Q: What is the target, and where does the binder sit?

A: It is small ubiquitin-related modifier (SUMO). The binder, a nanobody, lays its CDR3 loop along a target strand and the neighbouring helix. All structures and binding outcomes here are computer predictions, not measurements.

Q: Here is the target: MRSMTAEGGRNEEGVKTENNDHINLKVAGQDGSVVQFKIKRHTPLSKLMKAYCERQGLSMRQIRFRFDGQPINETDTPAQLEMEDEDTIDVFQQQTGGVY

And the starting nanobody: QVQLVETGGGLVQPGGSLRLSCTASGYTSSFSEDNWVRQAPGKGLEWLSGILLNGPKTYYVDSVKGRFTISRDNAKNTLYLQMNSLQPDDTAVYFCARIDALYGDDIYNIYWGQGTQVTVSS

Predicted complex (target, then binder):
């Protein structure tokens, strides 16, 4: 299934199921930027974090992801964290402690 | 980075026509879908029409079918919405949205434009 909108008139392959499976999440950077994803509730959030990094030209080592102030673990899913539609994931720069 | 910019909104009388444009910059995957969505005053988002990036397939909500036509010019990376027979209840902010499927259909990456106002009044 390709899209949340493509099946408005005909439903051959689980448009209803796809609508029930996905939620909209916002990923907010410290610079005020917001990137929106639609993700299946049972997909590991590591895939979203990777997609965000690829989109932004960032390395996973440069940033951290938090939901409700808590770090997101590699295997967490939206369902496991009880995320709801339009919830926000916050992105922070990895602290680069002083180097001599 | 994909950025989307809508133009072509304005004031038009009932029965009139407008053509909206949405110019994208940046690269997206070949498995993309472009869409028009509107938000009337005090209302939620209403999906109107979609077009697949790599094929001729187009989709419409019933309320605009026959009046609105979605199209794209791939050389200009520009999405269009031709709106005919406009009525007062078509008044809204119109947004373009690009949706990229990633990892099969596990994740959709969504890009939104800033919106353009369309006002239909006598």
């Amino acid at each position: 299934m390709r899209s949340m909108t493509a099946e408005g008139g005909r439903n051959e392959e689980g448009v209803k199921t796809e609508n029930n499976d996905h939620i909209n999440l916002k990923v907010a950077g410290q610079d005020g930027s917001v990137v929106q994803f639609k993700i299946k509730r049972h997909t590991p959030l590591s895939k979203l974090m990777k997609a965000y990094c690829e989109r932004q030209g960032l390395s996973m080592r440069q940033i951290r992801f938090r939901f409700d102030g808590q770090p997101i673990n590699e295997t967490d899913t939206p369902a496991q964290l009880e995320m709801e539609d339009e919830d926000t994931i916050d992105v922070f720069q990895q602290q680069t402690g002083g180097v001599y | 980075q994909v950025q989307l910019v809508e133009t072509g909104g304005g004031l038009v009388q009932p029965g009139g026509s407008l053509r909206l444009s949405c110019t994208a910059s940046g690269y997206t995957s070949s498995f993309s879908e472009d869409n028009w969505v509107r938000q009337a005053p005090g209302k939620g988002l209403e999906w109107l029409s979609g077009i697949l990036l790599n094929g001729p397939k187009t989709y419409y909500v019933d309320s605009v079918k026959g009046r609105f036509t979605i199209s794209r010019d791939n050389a200009k990376n520009t999405l269009y919405l031709q709106m005919n027979s406009l009525q007062p209840d078509d008044t809204a902010v119109y947004f373009c949205a690009r949706i990229d499927a990633l990892y099969g259909d596990d994740i959709y990456n969504i890009y939104w434009g800033q919106g353009t106002q369309v006002t239909v009044s006598s």

Numbering each chain sequentially, how would you describe the impact of the first round, L102V/D105G, on binding?

A: Positive, most likely, and this becomes the working design. G105 keeps the backbone hydrogen bond to target H22 but gives up a salt bridge to target K40, which therefore seems dispensable. V102 no longer grazes target A51. Nearby, I110 gains packing against target K38, while I107 leaves target F37 and N109 loses its hydrogen bond to target R55. Neither substitution can be credited alone.

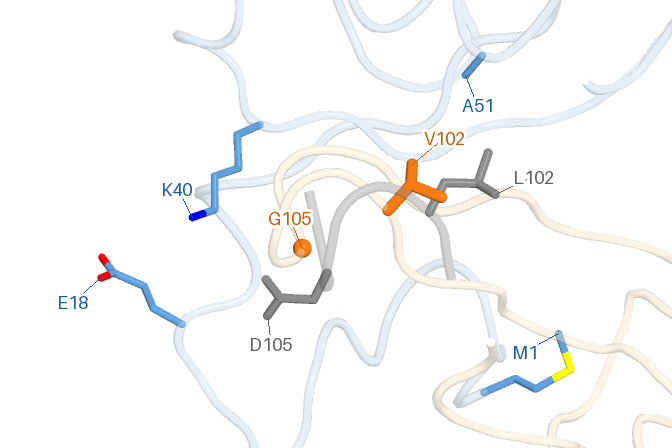
L102V/D105G near target K40 and A51, with old side chains gray, new ones orange and target residues blue. Each close-up shows one of several predicted models, with close polar atoms joined by dashes; a bond that most other predictions lack is treated as absent in the text.

Q: Would Y59Q/Y103W be considered an affinity-maturing change?

A: No, it sharply erodes predicted affinity. Y59, in CDR2, rests against target R10, and Y103 against target K47. Rings suit the long stems of these basic residues, but the variant has no reliable placement to show which replacement hurts.

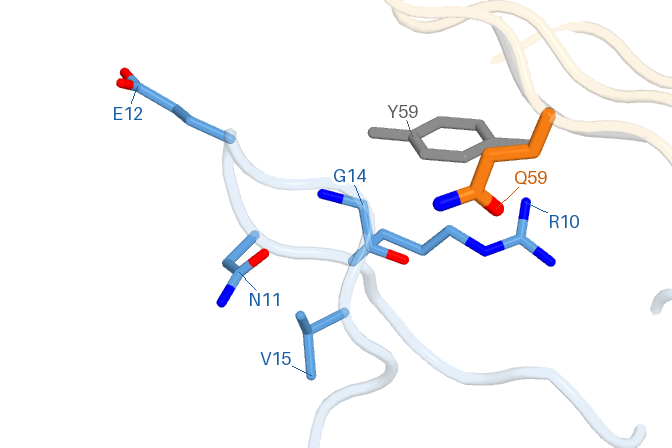
Y59Q overlaid on the earlier pose, near target R10, N11 and E12.

Q: Does the Y103G/N109A variant hold the target more tightly?

A: Seemingly not; its modelled grip loosens. A109 still meets target F37, but glycine removes the ring lying against target K47, a plausible cost. The binder shifts, losing backbone hydrogen bonds to target H22 and R55, although D100 gains a salt bridge to the latter.

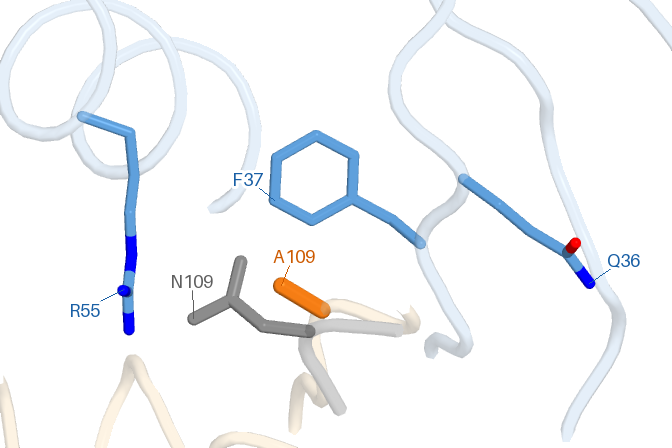
N109A beside target Q36, F37 and R55.

Q: Is complex formation favoured or disfavoured by G105N/Y108I?

A: Disfavoured, by prediction. I108 retains the backbone pairing and packing with target K38 but loses tyrosine's contact with target H22. N105 also loses the hydrogen bond to that histidine as the pose moves, so releasing it may explain the decline.

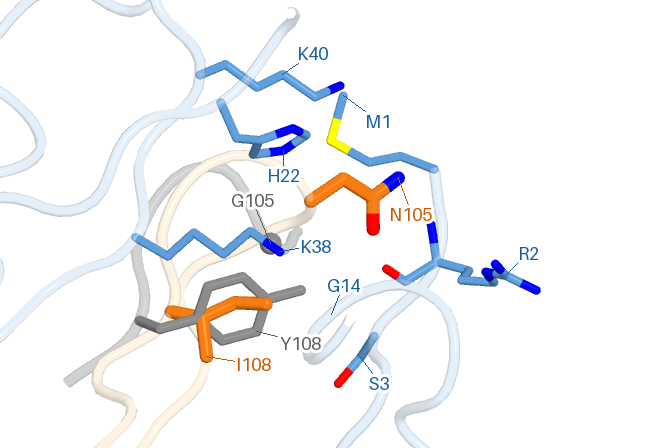
G105N/Y108I near target H22, K38 and K40.

Q: Does D106E/Y108E gain or lose affinity against the working design?

A: It is predicted to lose a great deal. D106 pairs backbones with target K40 and forms salt bridges with target K40 and K47. Longer glutamate may fit poorly there, while E108 removes the ring against target H22 and K38. With no dependable pose, both explanations remain tentative.

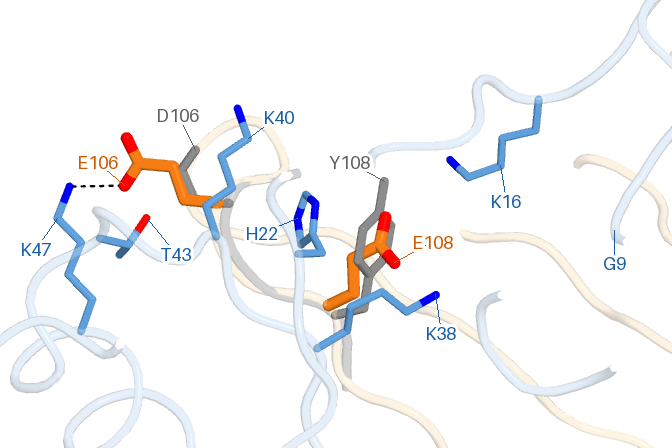
D106E/Y108E among target H22, K38, K40 and K47.

Q: Is binding lost with L52F/I110D?

A: Yes, predicted binding declines. Position 52 has no lasting contact either way. I110 pairs backbones with target Q36 and packs against target Q36 and K38, whereas D110 only skims the glutamine. The binder moves, and framework W112 loses its hydrogen bond there too. A short, charged side chain probably cannot replace that greasy packing.

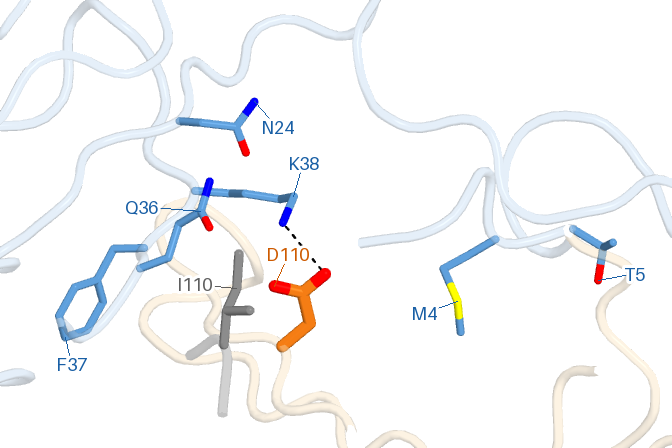
I110D beside target Q36, F37 and K38.

Q: How would you describe the impact of S32A/D100E?

A: Most likely positive for binding, so both join the working design. Neither position, in CDR1 and CDR3 respectively, touches the target consistently before or after, leaving the gain unexplained.

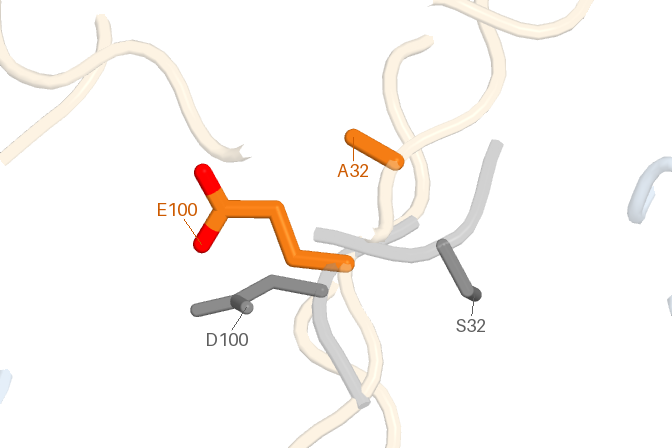
S32A/D100E, with no target residue close enough to draw.

Q: Would I99Y/Y108E mature affinity?

A: No, computed affinity falls steeply. I99 packs against target T5, while Y99 merely brushes target E7 and K38 in a shifted pose. E108 keeps its contacts with target K38 but loses target H22. An acid near lysine apparently cannot make up for the lost packing.

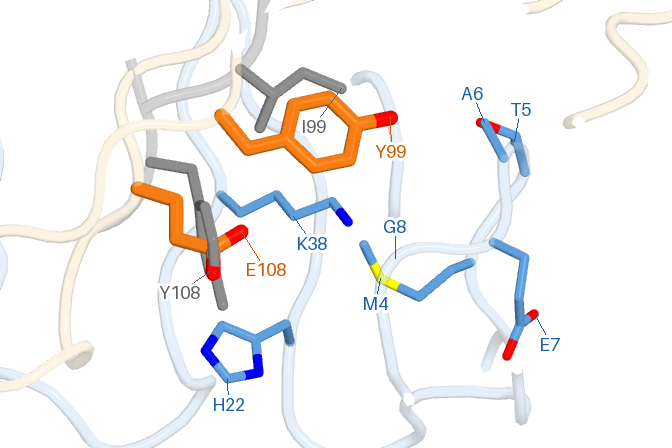
I99Y/Y108E near target T5, E7, H22 and K38.

Q: Does Y103A/I107D hold on more tightly?

A: Seemingly not; its predicted grip is far looser. Y103 here lies against target K47 and hydrogen-bonds to target E54, while I107 nestles among target I39, K47 and L48. No convincing pose emerges. Burying aspartate in that largely hydrophobic groove is probably costly, and losing the tyrosine may contribute.

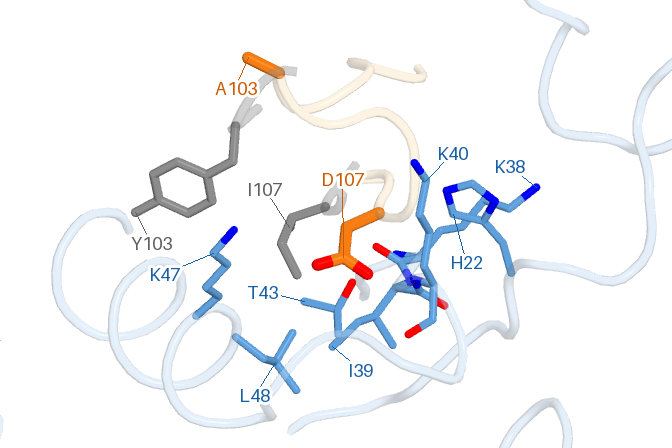
Y103A/I107D overlaid on the earlier pose, near target I39, K47 and L48.

Q: Does Y103N/I107F favour or disfavour complex formation?

A: It strongly disfavours it in the model, again without a trustworthy pose. Phenylalanine is hydrophobic but may be too bulky for isoleucine's place between target I39 and L48. Asparagine also removes the ring against target K47, so the blame cannot be separated.

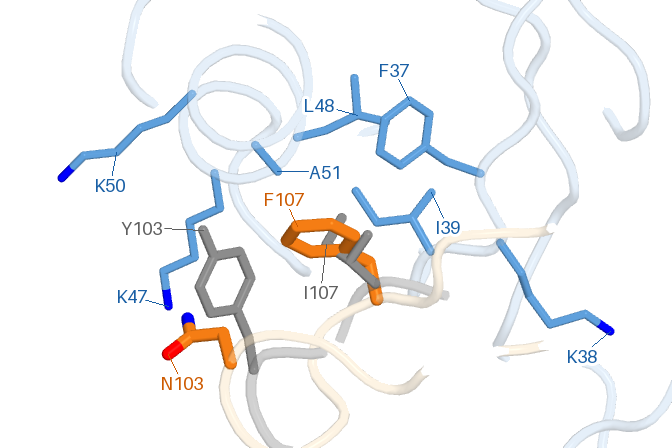
Y103N/I107F near target F37, I39, K47 and L48.

Q: Does Y108F/I110Y gain or lose affinity?

A: It loses heavily, according to the prediction. Yet F108 keeps the contacts with target H22 and K38, and Y110 those with target Q36, F37, K38 and R55. The contacts do not account for this drop.

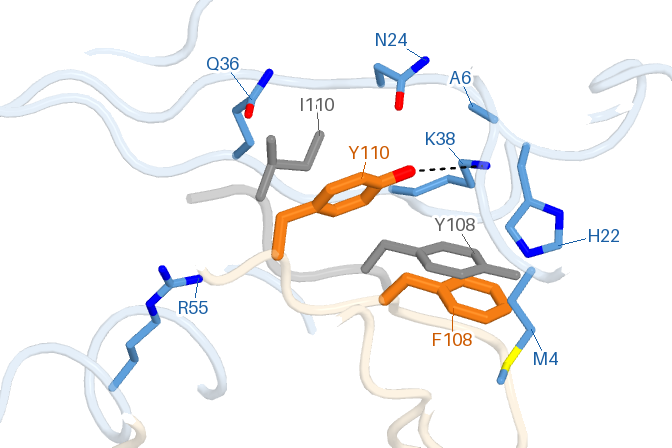
Y108F/I110Y near target H22, Q36, K38 and R55.

Q: Is binding lost with V102L/I107V?

A: No, it is predicted to be preserved, and the working design stays unchanged. The smaller V107 still reaches target I39 and K47, though not L48. L102 grazes target A51, and N109 regains its hydrogen bond to target R55. The groove seems to tolerate a smaller branched side chain.

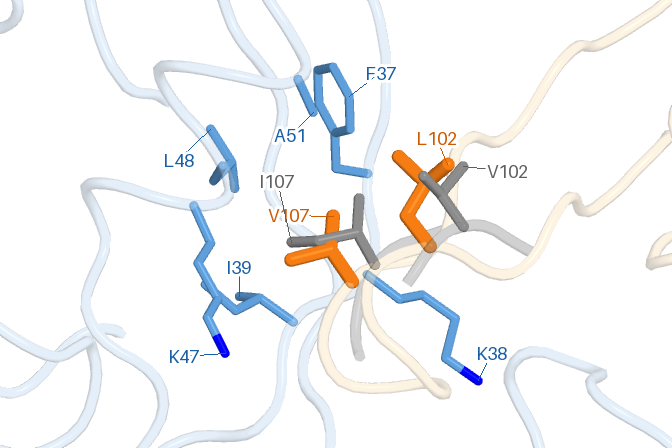
V102L/I107V near target I39, K47, L48 and A51.

Q: What impact does I110L/Y111R have on binding?

A: Negative, most likely. L110 reproduces isoleucine's contacts. R111 lies against target R55 as the tyrosine does, but brings two positive charges together, so repulsion is a reasonable suspect.

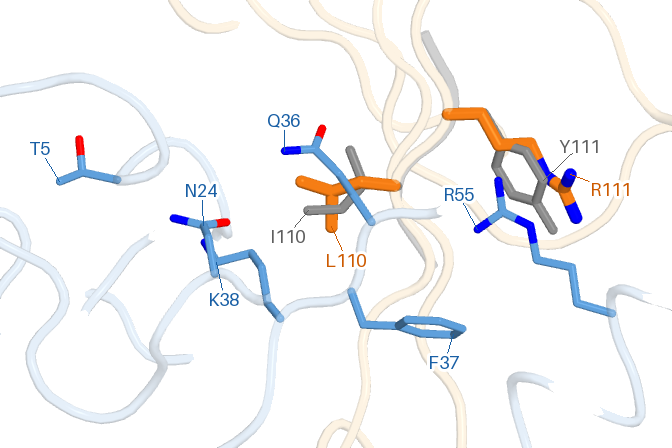
I110L/Y111R beside target Q36, F37, K38 and R55.

Q: Would A101I/N109I count as affinity-maturing?

A: Yes, it improves predicted affinity, and both are carried forward. Position 101 stays without a stable contact. N109 packs against target F37, while I109 reaches both F37 and R55, plausibly a better match for the ring and the arginine's stem. The pose adjusts and E100 forms a salt bridge with target R55, while I110 and Y111 lose their contacts with that arginine.

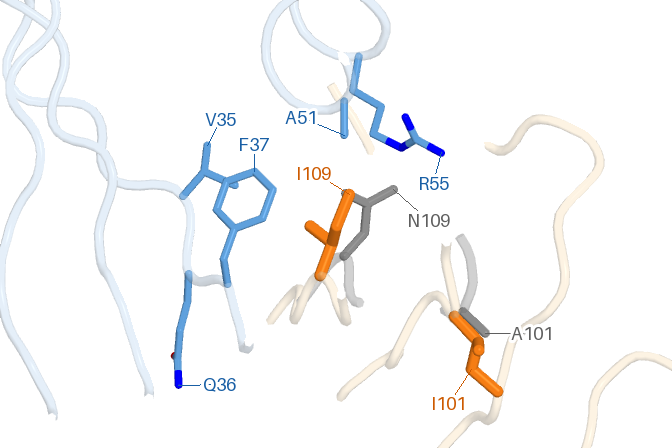
A101I/N109I near target F37, A51 and R55.

Q: Does Y103D/I107V grip the target more tightly?

A: Seemingly not; its modelled grip stays similar, so neither is adopted. D103 still lies against target K47, and V107 keeps all of isoleucine's partners, target F37, I39, K47 and L48. A ring at 103 appears unnecessary in this design.

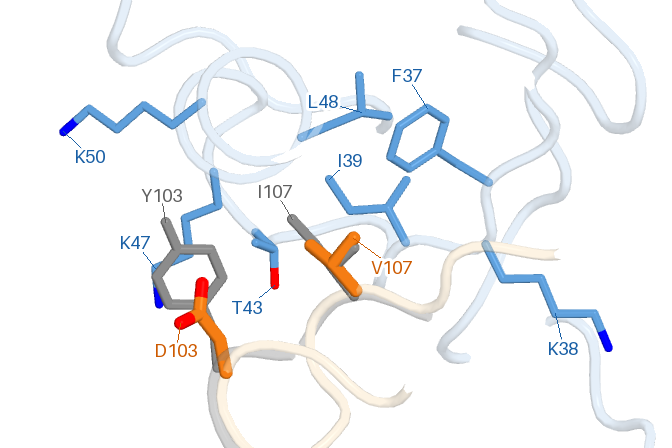
Y103D/I107V near target F37, I39, K47 and L48.

Q: Is complex formation favoured or disfavoured by Y103D/I110V?

A: Neither; it is expected to be about the same, and the working design stands. D103 adds a salt bridge to target K47 as D106 loses its own, perhaps an even trade. V110 keeps the backbone pairing with target Q36 and the packing against target Q36 and K38, but no longer reaches F37.

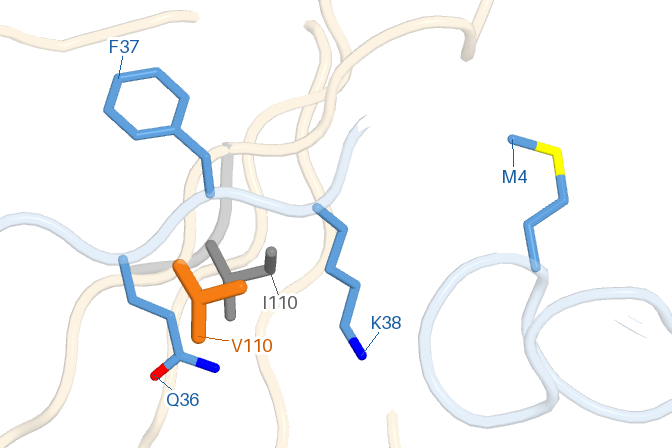
I110V beside target M4, Q36, F37 and K38.

Q: Which design comes out best overall?

A: The one carrying S32A/D100E/A101I/L102V/D105G/N109I, predicted to bind far better than the start: QVQLVETGGGLVQPGGSLRLSCTASGYTSSFAEDNWVRQAPGKGLEWLSGILLNGPKTYYVDSVKGRFTISRDNAKNTLYLQMNSLQPDDTAVYFCARIEIVYGGDIYIIYWGQGTQVTVSS

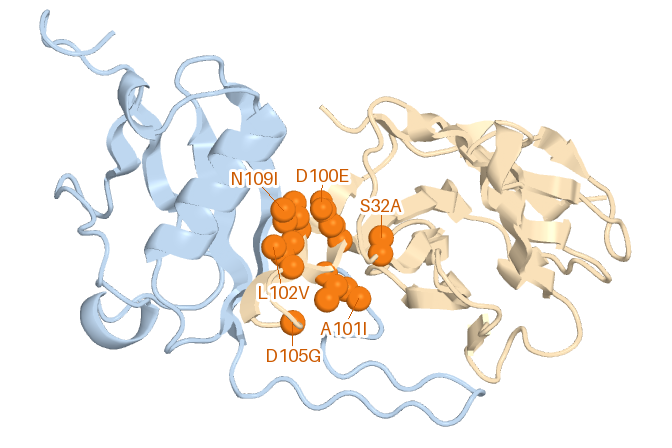
The final complex, target pale blue and binder pale orange, with side chains that differ from the start as orange spheres.

Q: What does this target want from a binder?

A: The predictions favour a CDR3 whose positions 106, 108 and 110 pair backbones with target K40, K38 and Q36. Between them, they favour isoleucine or valine at 107, in the groove by target I39 and L48, and isoleucine at 109, against target F37 and R55. The best designs keep D106 near target K40 and K47, Y108 against target H22, and isoleucine or valine at 110. Tyrosine or aspartate at 103 can cover target K47, and E100 complements target R55.

They disfavour variants with aspartate or an aromatic ring at 107 or 110, a replacement for Y108, or arginine beside target R55. Because every round pairs two substitutions, these single-position preferences remain inferences.